Client: What is the target, and where does the binder sit?

Consultant: It is a bacterial very short patch repair endonuclease, a DNA mismatch repair enzyme. The binder, a nanobody, sits where strands, loops and helices meet, near the end of the target's chain. The structures and binding effects are all computed, so however plausible, they remain unmeasured.

Client: Here is the target: MRGNRSKHTKPEILLRKALWARGLRCRLHAKDLPGKPDIVFRRAWVVVFCDGDFWHGRDWEQRRAKLADGANPDYWINKIASNRERAVHQSQELEAAGWLVLRFWESELLADVEAIADGVARAVRLDRS

And the starting nanobody, numbered sequentially rather than by an antibody scheme: QVKLEESGGGLVQAGGSLRLSCAASERLPNNYRLAWFRQAPGAEREFVAVISWGGGGTYYADSVKGRFTISRDNAKVTVYLQMNNLKREDTAVYFCAVIRIVKIGSYIDVEYYWGQGTQVTVSS

In silico complex, binder last:
């Protein structure tokens, strides 16, 4: 399994740098929170996940159909479905504890990390001046 | 559209207490935060306190930490600001705000909805 791929990914690094350039201070990979969010803003109660398109099943109906035609279809379909269910459960736990959960596909981050960073900054900031 | 009505302001002596209330016209889902801001004469509006998404946690400006407590009822209709050990520098118009997050795909927008404000005056 590609264990290190879920940590310090290229899109995650790009987002972190874009947030730092905007003056936002955050914690990384909070082990004390469900799902170990990639980025945490404790003052704003915001968590950010950078979801891999394959591992979290972006466009799931189309991806499931492709997996059904590929190698080991039952294994991969069940694995990714389990990842999707776990992500939903972890988001629900975080929301119940009072967190705003923001999830972005890694492909979305690669397409325009600056726009995503602007949106995250608006969600985190409480300063209106 | 959410409508907000503040109450509970007034004149109080330094060291005293006030409790502000803000009634929201509708129940607020988890993509809203409720906050208090204040504006002193000749100053910009500043953050005071916020209660987090779904009511799990709170955050305070350093100037009020330990003296002010934000809370809400379980129905998510009313938010409160308990202000203790008031100081002259707390004199301001206090505004309730609802902060709404709209996320569509990777796009995030943030909207603020403001009450009309309630005056708090702290005398020496």
């Amino acid at each position: 399994m590609r264990g290190n791929r879920s940590k310090h990914t290229k899109p995650e690094i790009l987002l972190r740098k874009a947030l730092w350039a905007r003056g936002l201070r955050c914690r990384l990979h909070a082990k004390d929170l469900p799902g170990k969010p990639d980025i945490v803003f404790r003052r704003a109660w915001v968590v950010v996940f950078c979801d891999g398109d394959f591992w979290h099943g972006r466009d799931w109906e189309q991806r499931r159909a492709k997996l059904a035609d590929g190698a080991n279809p039952d294994y991969w379909i069940n694995k990714i479905a389990s990842n999707r269910e776990r992500a939903v459960h972890q988001s629900q736990e975080l929301e119940a504890a009072g967190w705003l959960v923001l999830r972005f596909w890694e492909s979305e981050l690669l397409a325009d990390v600056e726009a995503i960073a602007d949106g995250v900054a608006r969600a985190v900031r409480l300063d209106r001046s | 559209q959410v409508k907000l009505e503040e109450s509970g302001g007034g004149l109080v002596q330094a060291g005293g207490s006030l409790r502000l209330s803000c009634a929201a016209s509708e129940r607020l889902p988890n993509n809203y935060r409720l906050a208090w801001f204040r504006q002193a004469p000749g100053a910009e509006r500043e953050f005071v306190a916020v209660i987090s998404w779904g009511g799990g946690g709170t955050y305070y400006a350093d100037s009020v930490k330990g003296r002010f407590t934000i809370s809400r009822d379980n129905a998510k209709v009313t938010v409160y600001l308990q202000m203790n050990n008031l100081k002259r520098e707390d004199t301001a118009v206090y505004f309730c705000a609802v902060i709404r997050i709209v996320k569509i795909g990777s796009y995030i927008d943030v909207e603020y909805y403001w009450g009309q404000g309630t005056q708090v005056t702290v005398s020496s």

Each mutant's edits are made to the running best binder and judged against it. Would it bind better or worse after Arg33Asn + Trp53Asn + Ile99Trp?

Consultant: Far worse, by prediction. In CDR1, Arg33 hydrogen-bonds to the backbone of target Ala44 and Ala123, while Trp53 in CDR2 and Ile99 in CDR3 only graze the target. The mutant has no reliable modelled pose. Asparagine may be too short to replace arginine, but the three edits cannot be separated.

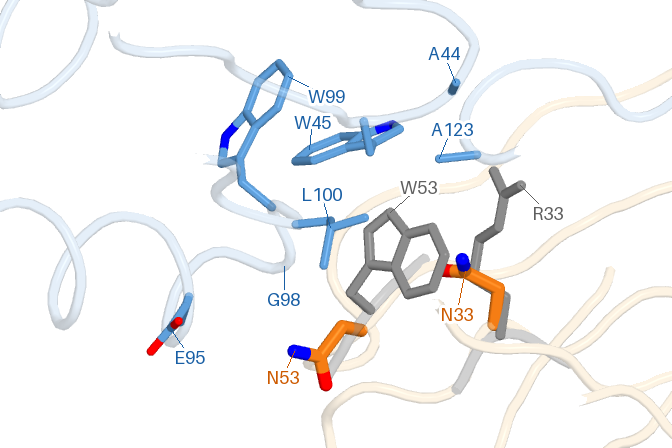
Arg33Asn and Trp53Asn overlaid on the earlier pose near target Ala44, Glu95 and Ala123, with old side chains gray, new ones orange and target residues blue. Each close-up shows one of several predicted models, with close polar atoms joined by dashes; the description keeps to bonds found in a majority of the models.

Client: Should Ile108Ser bind worse than the running best?

Consultant: Yes, it is predicted to be far worse. This CDR3 isoleucine nestles against target Leu102, Phe104, Gly119 and Val120, and its backbone hydrogen-bonds to Arg122. With serine, no convincing pose emerges. A small polar side chain probably leaves that hydrophobic patch uncovered.

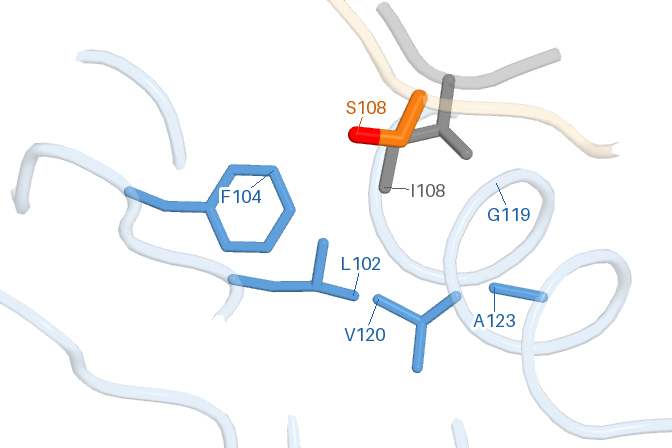
Ile108Ser overlaid on the earlier pose beside target Leu102, Phe104 and Val120.

Client: What does Asn30Ser + Gly54Val + Lys103Gln do to binding?

Consultant: It strengthens predicted binding, and this becomes the running best. Val54 in CDR2 packs against target Ala96, where glycine had no steady contact. Gln103 keeps lysine's contact with target Phe104 and hydrogen bond to the Arg103 backbone, while shedding a positive charge. Position 30 still just brushes target Glu95. The added packing may help, though no edit is tested alone.

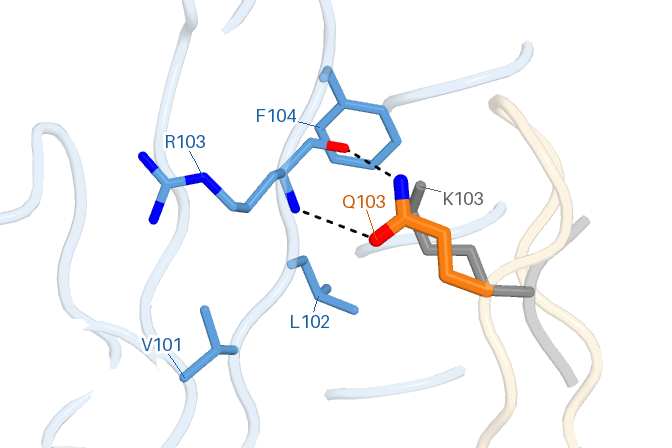
Lys103Gln beside target Leu102, Arg103 and Phe104.

Client: Is binding better or worse after Val54His + Gly55Leu + Thr58Val?

Consultant: Worse, the prediction suggests. Position 54 trades target Ala96 for Gly98, and Leu55 loses glycine's light contacts. The backbone hydrogen bond from position 58 to target Trp45 disappears, as does binder Ser52's packing on Gly98. CDR2 appears to sit differently.

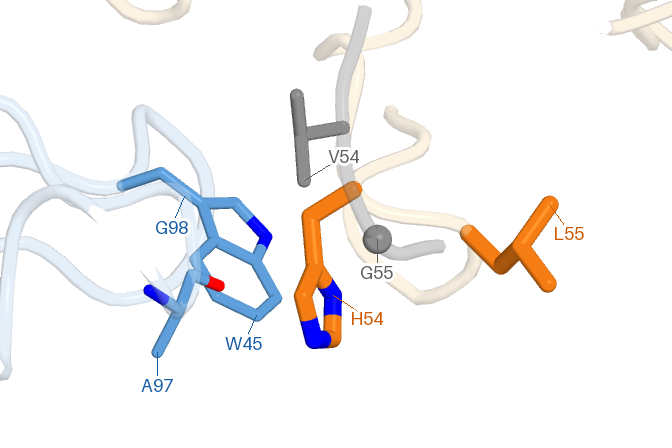
Val54His and Gly55Leu near target Trp45, Ala97 and Gly98, with the old binder overlaid on the new pose.

Client: We are deciding what to keep, so should Gln103Lys + Tyr107Phe + Val110Thr bind worse?

Consultant: Yes, worse than the running best, as modelled. Lys103 makes the same contacts as glutamine, position 107 still skims target Arg122, and Thr110 keeps its packing on Arg122 while adding a hydrogen bond to that residue's backbone. These CDR3 contacts do not explain the decline.

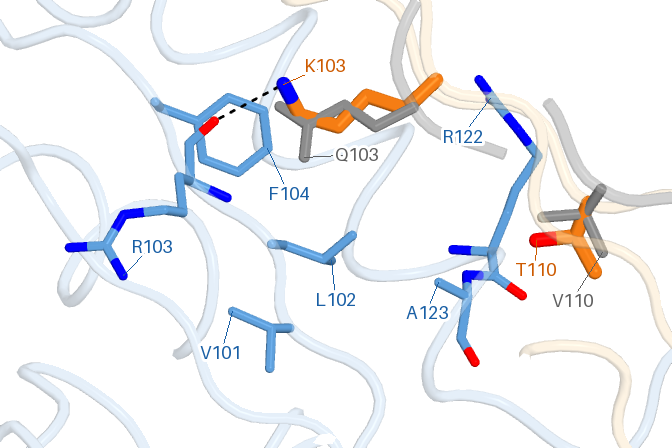
Gln103Lys and Val110Thr near target Arg103, Phe104 and Arg122.

Client: What does Gly57Val + Gln103Met + Val110Tyr do?

Consultant: It sharply weakens predicted binding, leaving no trustworthy pose. Methionine lacks glutamine's hydrogen-bonding amide, tyrosine adds bulk where Val110 meets target Arg122, and valine might crowd the spot where Gly57 grazes target Trp45 and Ala97. Any of these could be responsible.

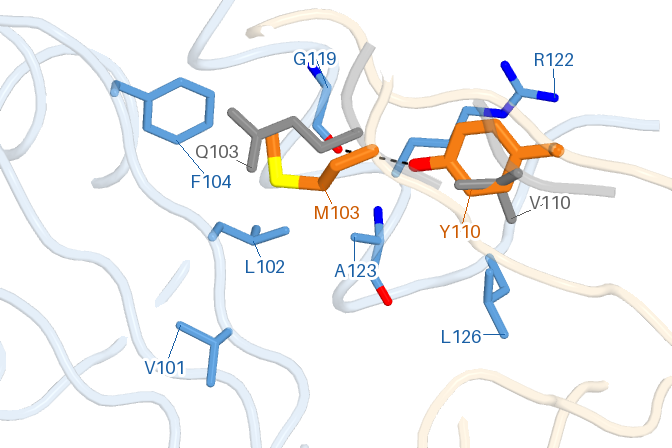
Gln103Met and Val110Tyr near target Phe104, Arg122 and Ala123.

Client: Would the binder bind better or worse after Ser30Thr + Gly57Ser + Ile101Val?

Consultant: Neither, it is expected to be similar, so the running best stands. Ser57 packs against target Trp45 and Gly98 and hydrogen-bonds to the Gly98 backbone. The shorter Val101 keeps target Leu100 but loses Ala123, and Thr30 loses a faint contact with Glu95. Gains and losses may cancel.

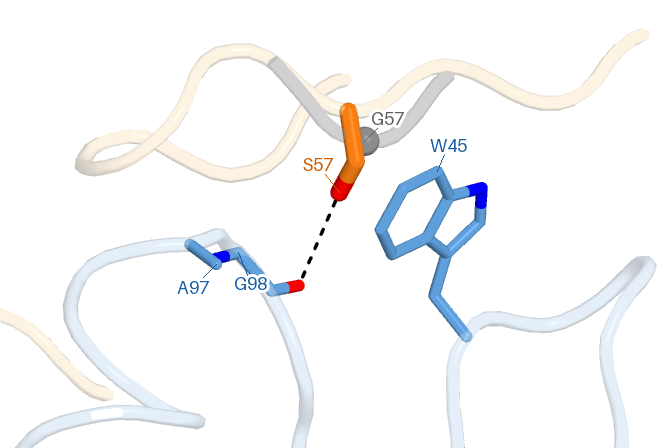
Gly57Ser beside target Trp45, Ala97 and Gly98.

Client: Should Ile101Met + Ser106Asn + Ile108Leu bind worse than the running best?

Consultant: Yes, far worse in the prediction. Positions 101 and 106 keep their partners, but Leu108 gives up target Phe104 and Val120 while picking up Ala123. Binder Val110 also leaves target Arg122, and new contacts with target Ala97 and Asp127 do not compensate. Leucine's different branching may fit poorly, though it is not tested alone.

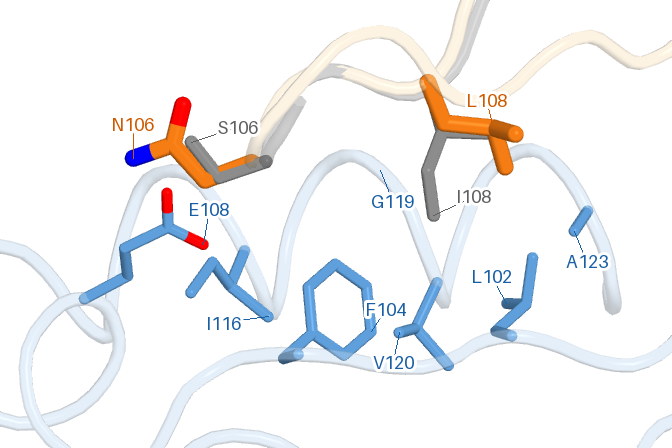
Ile108Leu and Ser106Asn near target Phe104, Ile116 and Val120.

Client: What does Gly57Lys + Ile101Gln + Tyr112Arg do to binding?

Consultant: It greatly weakens computed binding, and no dependable pose remains. Glutamine puts a polar group where Ile101 meets the nonpolar target Leu100 and Ala123. Lys57 and Arg112 replace lightly touching residues with positive charges, facing an arginine-rich site. Both burial of a polar group and repulsion are plausible causes.

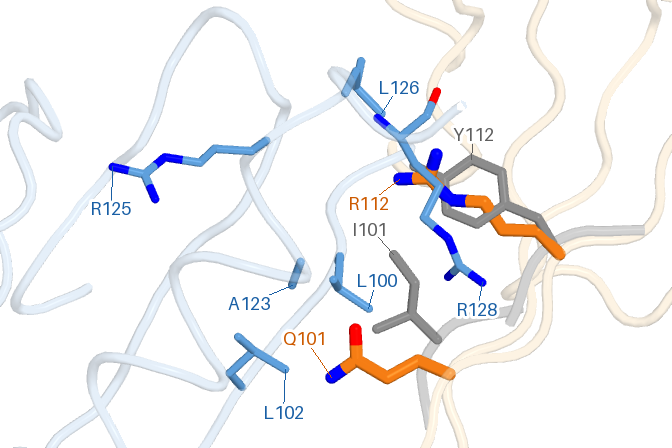
Tyr112Arg and Ile101Gln overlaid on the earlier pose near target Leu100, Ala123 and Arg125.

Client: Would the binder do better or worse with Ile108Tyr?

Consultant: Far worse, by prediction. Isoleucine's fit against target Leu102, Phe104, Gly119 and Val120 gives way to no credible pose at all. Tyrosine is probably too large. Together with the serine and leucine mutants, this suggests that the patch selects for shape as well as hydrophobicity.

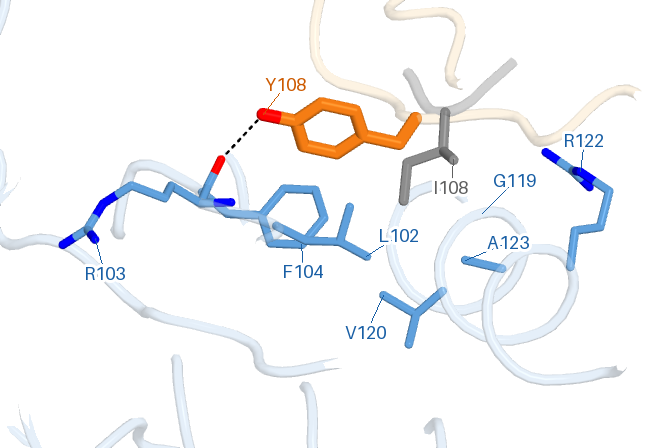
Ile108Tyr among target Leu102, Phe104, Gly119 and Val120.

Client: Should Ser106Asn alone bind worse?

Consultant: Yes, it is modelled as worse. Ser106 in CDR3 lies against target Glu108 and Ile116, whereas asparagine keeps Ile116 and swaps Glu108 for Phe104. A small side chain may suit this spot. The decline is milder than with Ile101Met and Ile108Leu included, so those probably added harm.

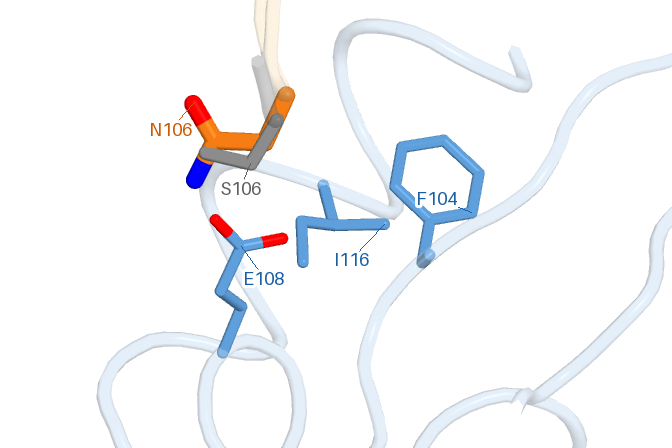
Ser106Asn beside target Phe104, Glu108 and Ile116.

Client: What does Gly55Leu do by itself?

Consultant: It weakens predicted binding. Glycine only brushes target Ala96, Ala97 and Gly98. Leucine reaches target Trp45, but binder Ser52 loses its packing on Gly98, and binder Thr58 its backbone hydrogen bond to Trp45. Both losses also accompanied the earlier Gly55Leu mutant, suggesting that CDR2 needs glycine's small size or flexibility here.

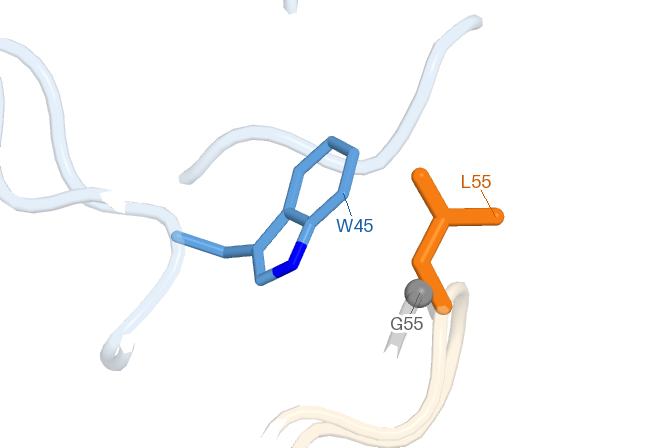
Gly55Leu beside target Trp45, with the old binder overlaid on the new pose.

Client: Is binding better or worse after Arg33Tyr?

Consultant: Worse, going by the prediction. Tyrosine replaces arginine's hydrogen bond to the target Ala44 backbone with bonds to the backbones of Trp45 and Leu100, and packs on Leu100. That looks like a gain, so the contacts alone do not account for the result.

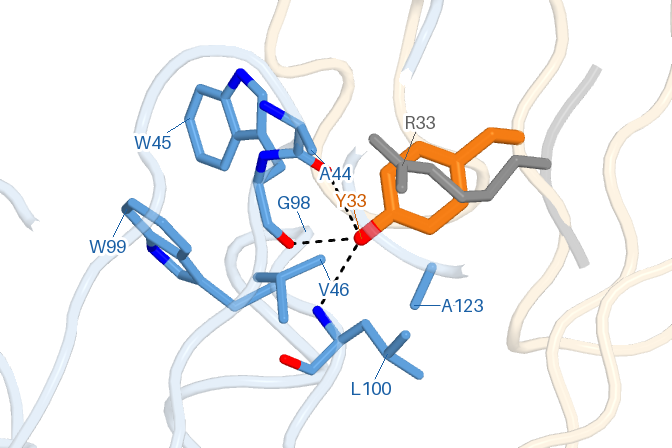
Arg33Tyr near target Ala44, Trp45 and Leu100.

Client: Should Arg33Trp bind worse than the running best?

Consultant: Yes, worse binding is expected. Tryptophan rests on target Leu100 without the Ala44 hydrogen bond, and binder Thr58 loses its bond to target Trp45, despite new contacts at the target's Leu126, Asp127 and Arg128. Arginine's flexible, charged arm may suit this stretch of backbone better than either ring.

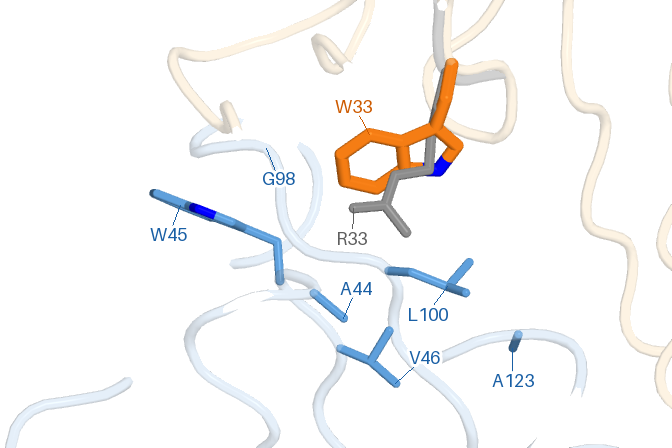
Arg33Trp near target Ala44, Trp45 and Leu100.

Client: What does Ile99Met do to binding?

Consultant: Nothing notable; predicted binding holds steady, and the edit is not kept. Methionine packs against target Leu126, which isoleucine only grazes, and binder Arg33 gains contacts with target Gly98 and Leu100. These extra contacts apparently add little.

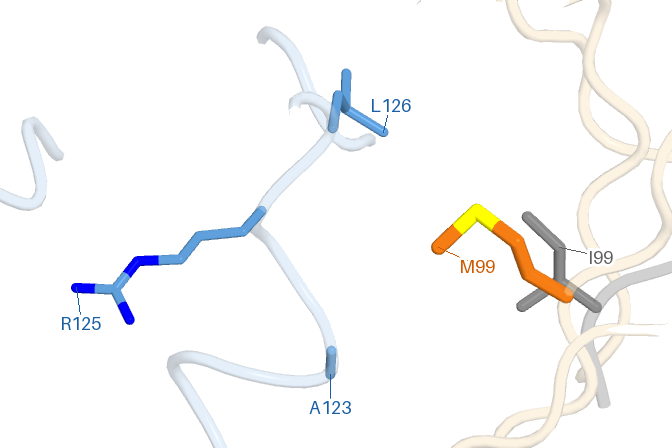
Ile99Met beside target Ala123, Arg125 and Leu126.

Client: Would the binder bind better or worse after Ser52Thr?

Consultant: Better, by prediction, making this the running best. Threonine gives up serine's hydrogen bond to the target Gly98 backbone but packs against both Gly98 and Trp45. Binder Arg33 now bonds to that backbone, and binder Tyr59 gains packing on target Arg42. The added methyl group probably fills space beside the tryptophan ring.

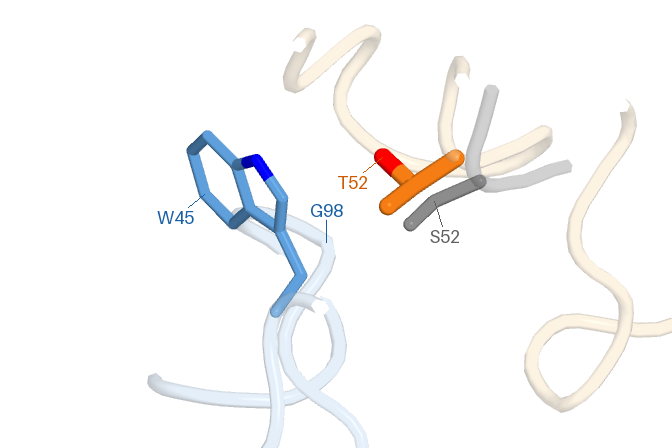
Ser52Thr beside target Trp45 and Gly98.

Client: Should Tyr112Glu bind worse than the running best?

Consultant: No, about the same is predicted, so it is not adopted. Tyrosine skims target Leu126, Asp127 and Arg128. Glutamate forms a salt bridge with Arg128, but binder Val50 loses its packing on Leu126. A salt bridge at the target's tail, probably exposed to water, may be worth little.

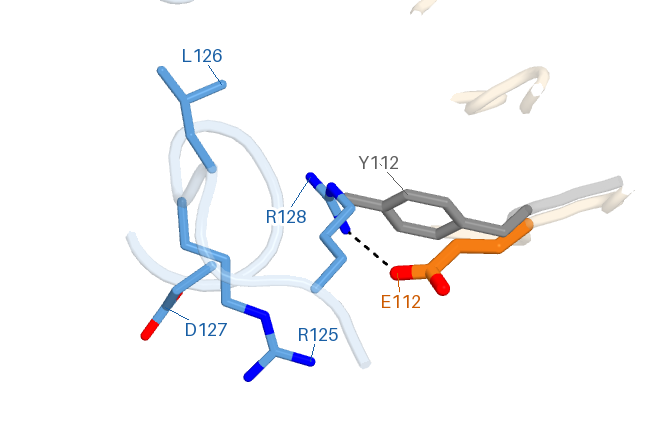
Tyr112Glu near target Leu126, Asp127 and Arg128.

Client: Which design comes out best overall?

Consultant: The one carrying Asn30Ser + Ser52Thr + Gly54Val + Lys103Gln. It has a confidently modelled interface and is predicted to bind far better than the start.

Its sequence is: QVKLEESGGGLVQAGGSLRLSCAASERLPSNYRLAWFRQAPGAEREFVAVITWVGGGTYYADSVKGRFTISRDNAKVTVYLQMNNLKREDTAVYFCAVIRIVQIGSYIDVEYYWGQGTQVTVSS

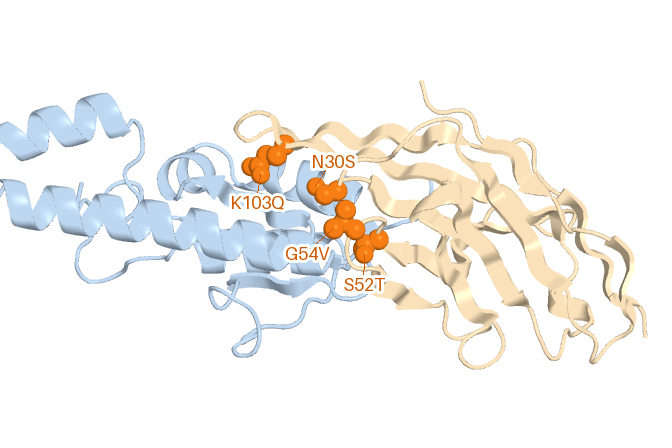
The whole final complex, with the target pale blue, the binder pale orange and side chains that differ from the start as orange spheres.

Client: So what does this target want from a binder?

Consultant: The predictions favor a closely fitted hydrophobic anchor in CDR3: Ile108 against target Leu102, Phe104, Gly119 and Val120. Around it, the best design has nonpolar Ile101 on target Leu100 and Ala123, Val110 on Arg122 and Ala123, and a small Ser106 by Glu108 and Ile116. Neutral Gln103 bonds to the target Arg103 backbone, though its advantage is never isolated.

At the other patch, they favor Arg33 bonding to the backbone of target Ala44, Trp45 and Gly98. CDR2 does best with compact side chains, Thr52 against target Trp45 and Val54 against Ala96, and with Gly55 retained, apparently preserving Thr58's backbone bond. Framework Phe37, Phe47 and Trp114 cover the target's tail.

On the binder, they argue against serine or tyrosine at 108, aromatic rings at 33, leucine at 55 and asparagine at 106. Extra contacts from 99 or 112 bring no clear predicted gain, so preserving the fit appears to matter more than adding contacts.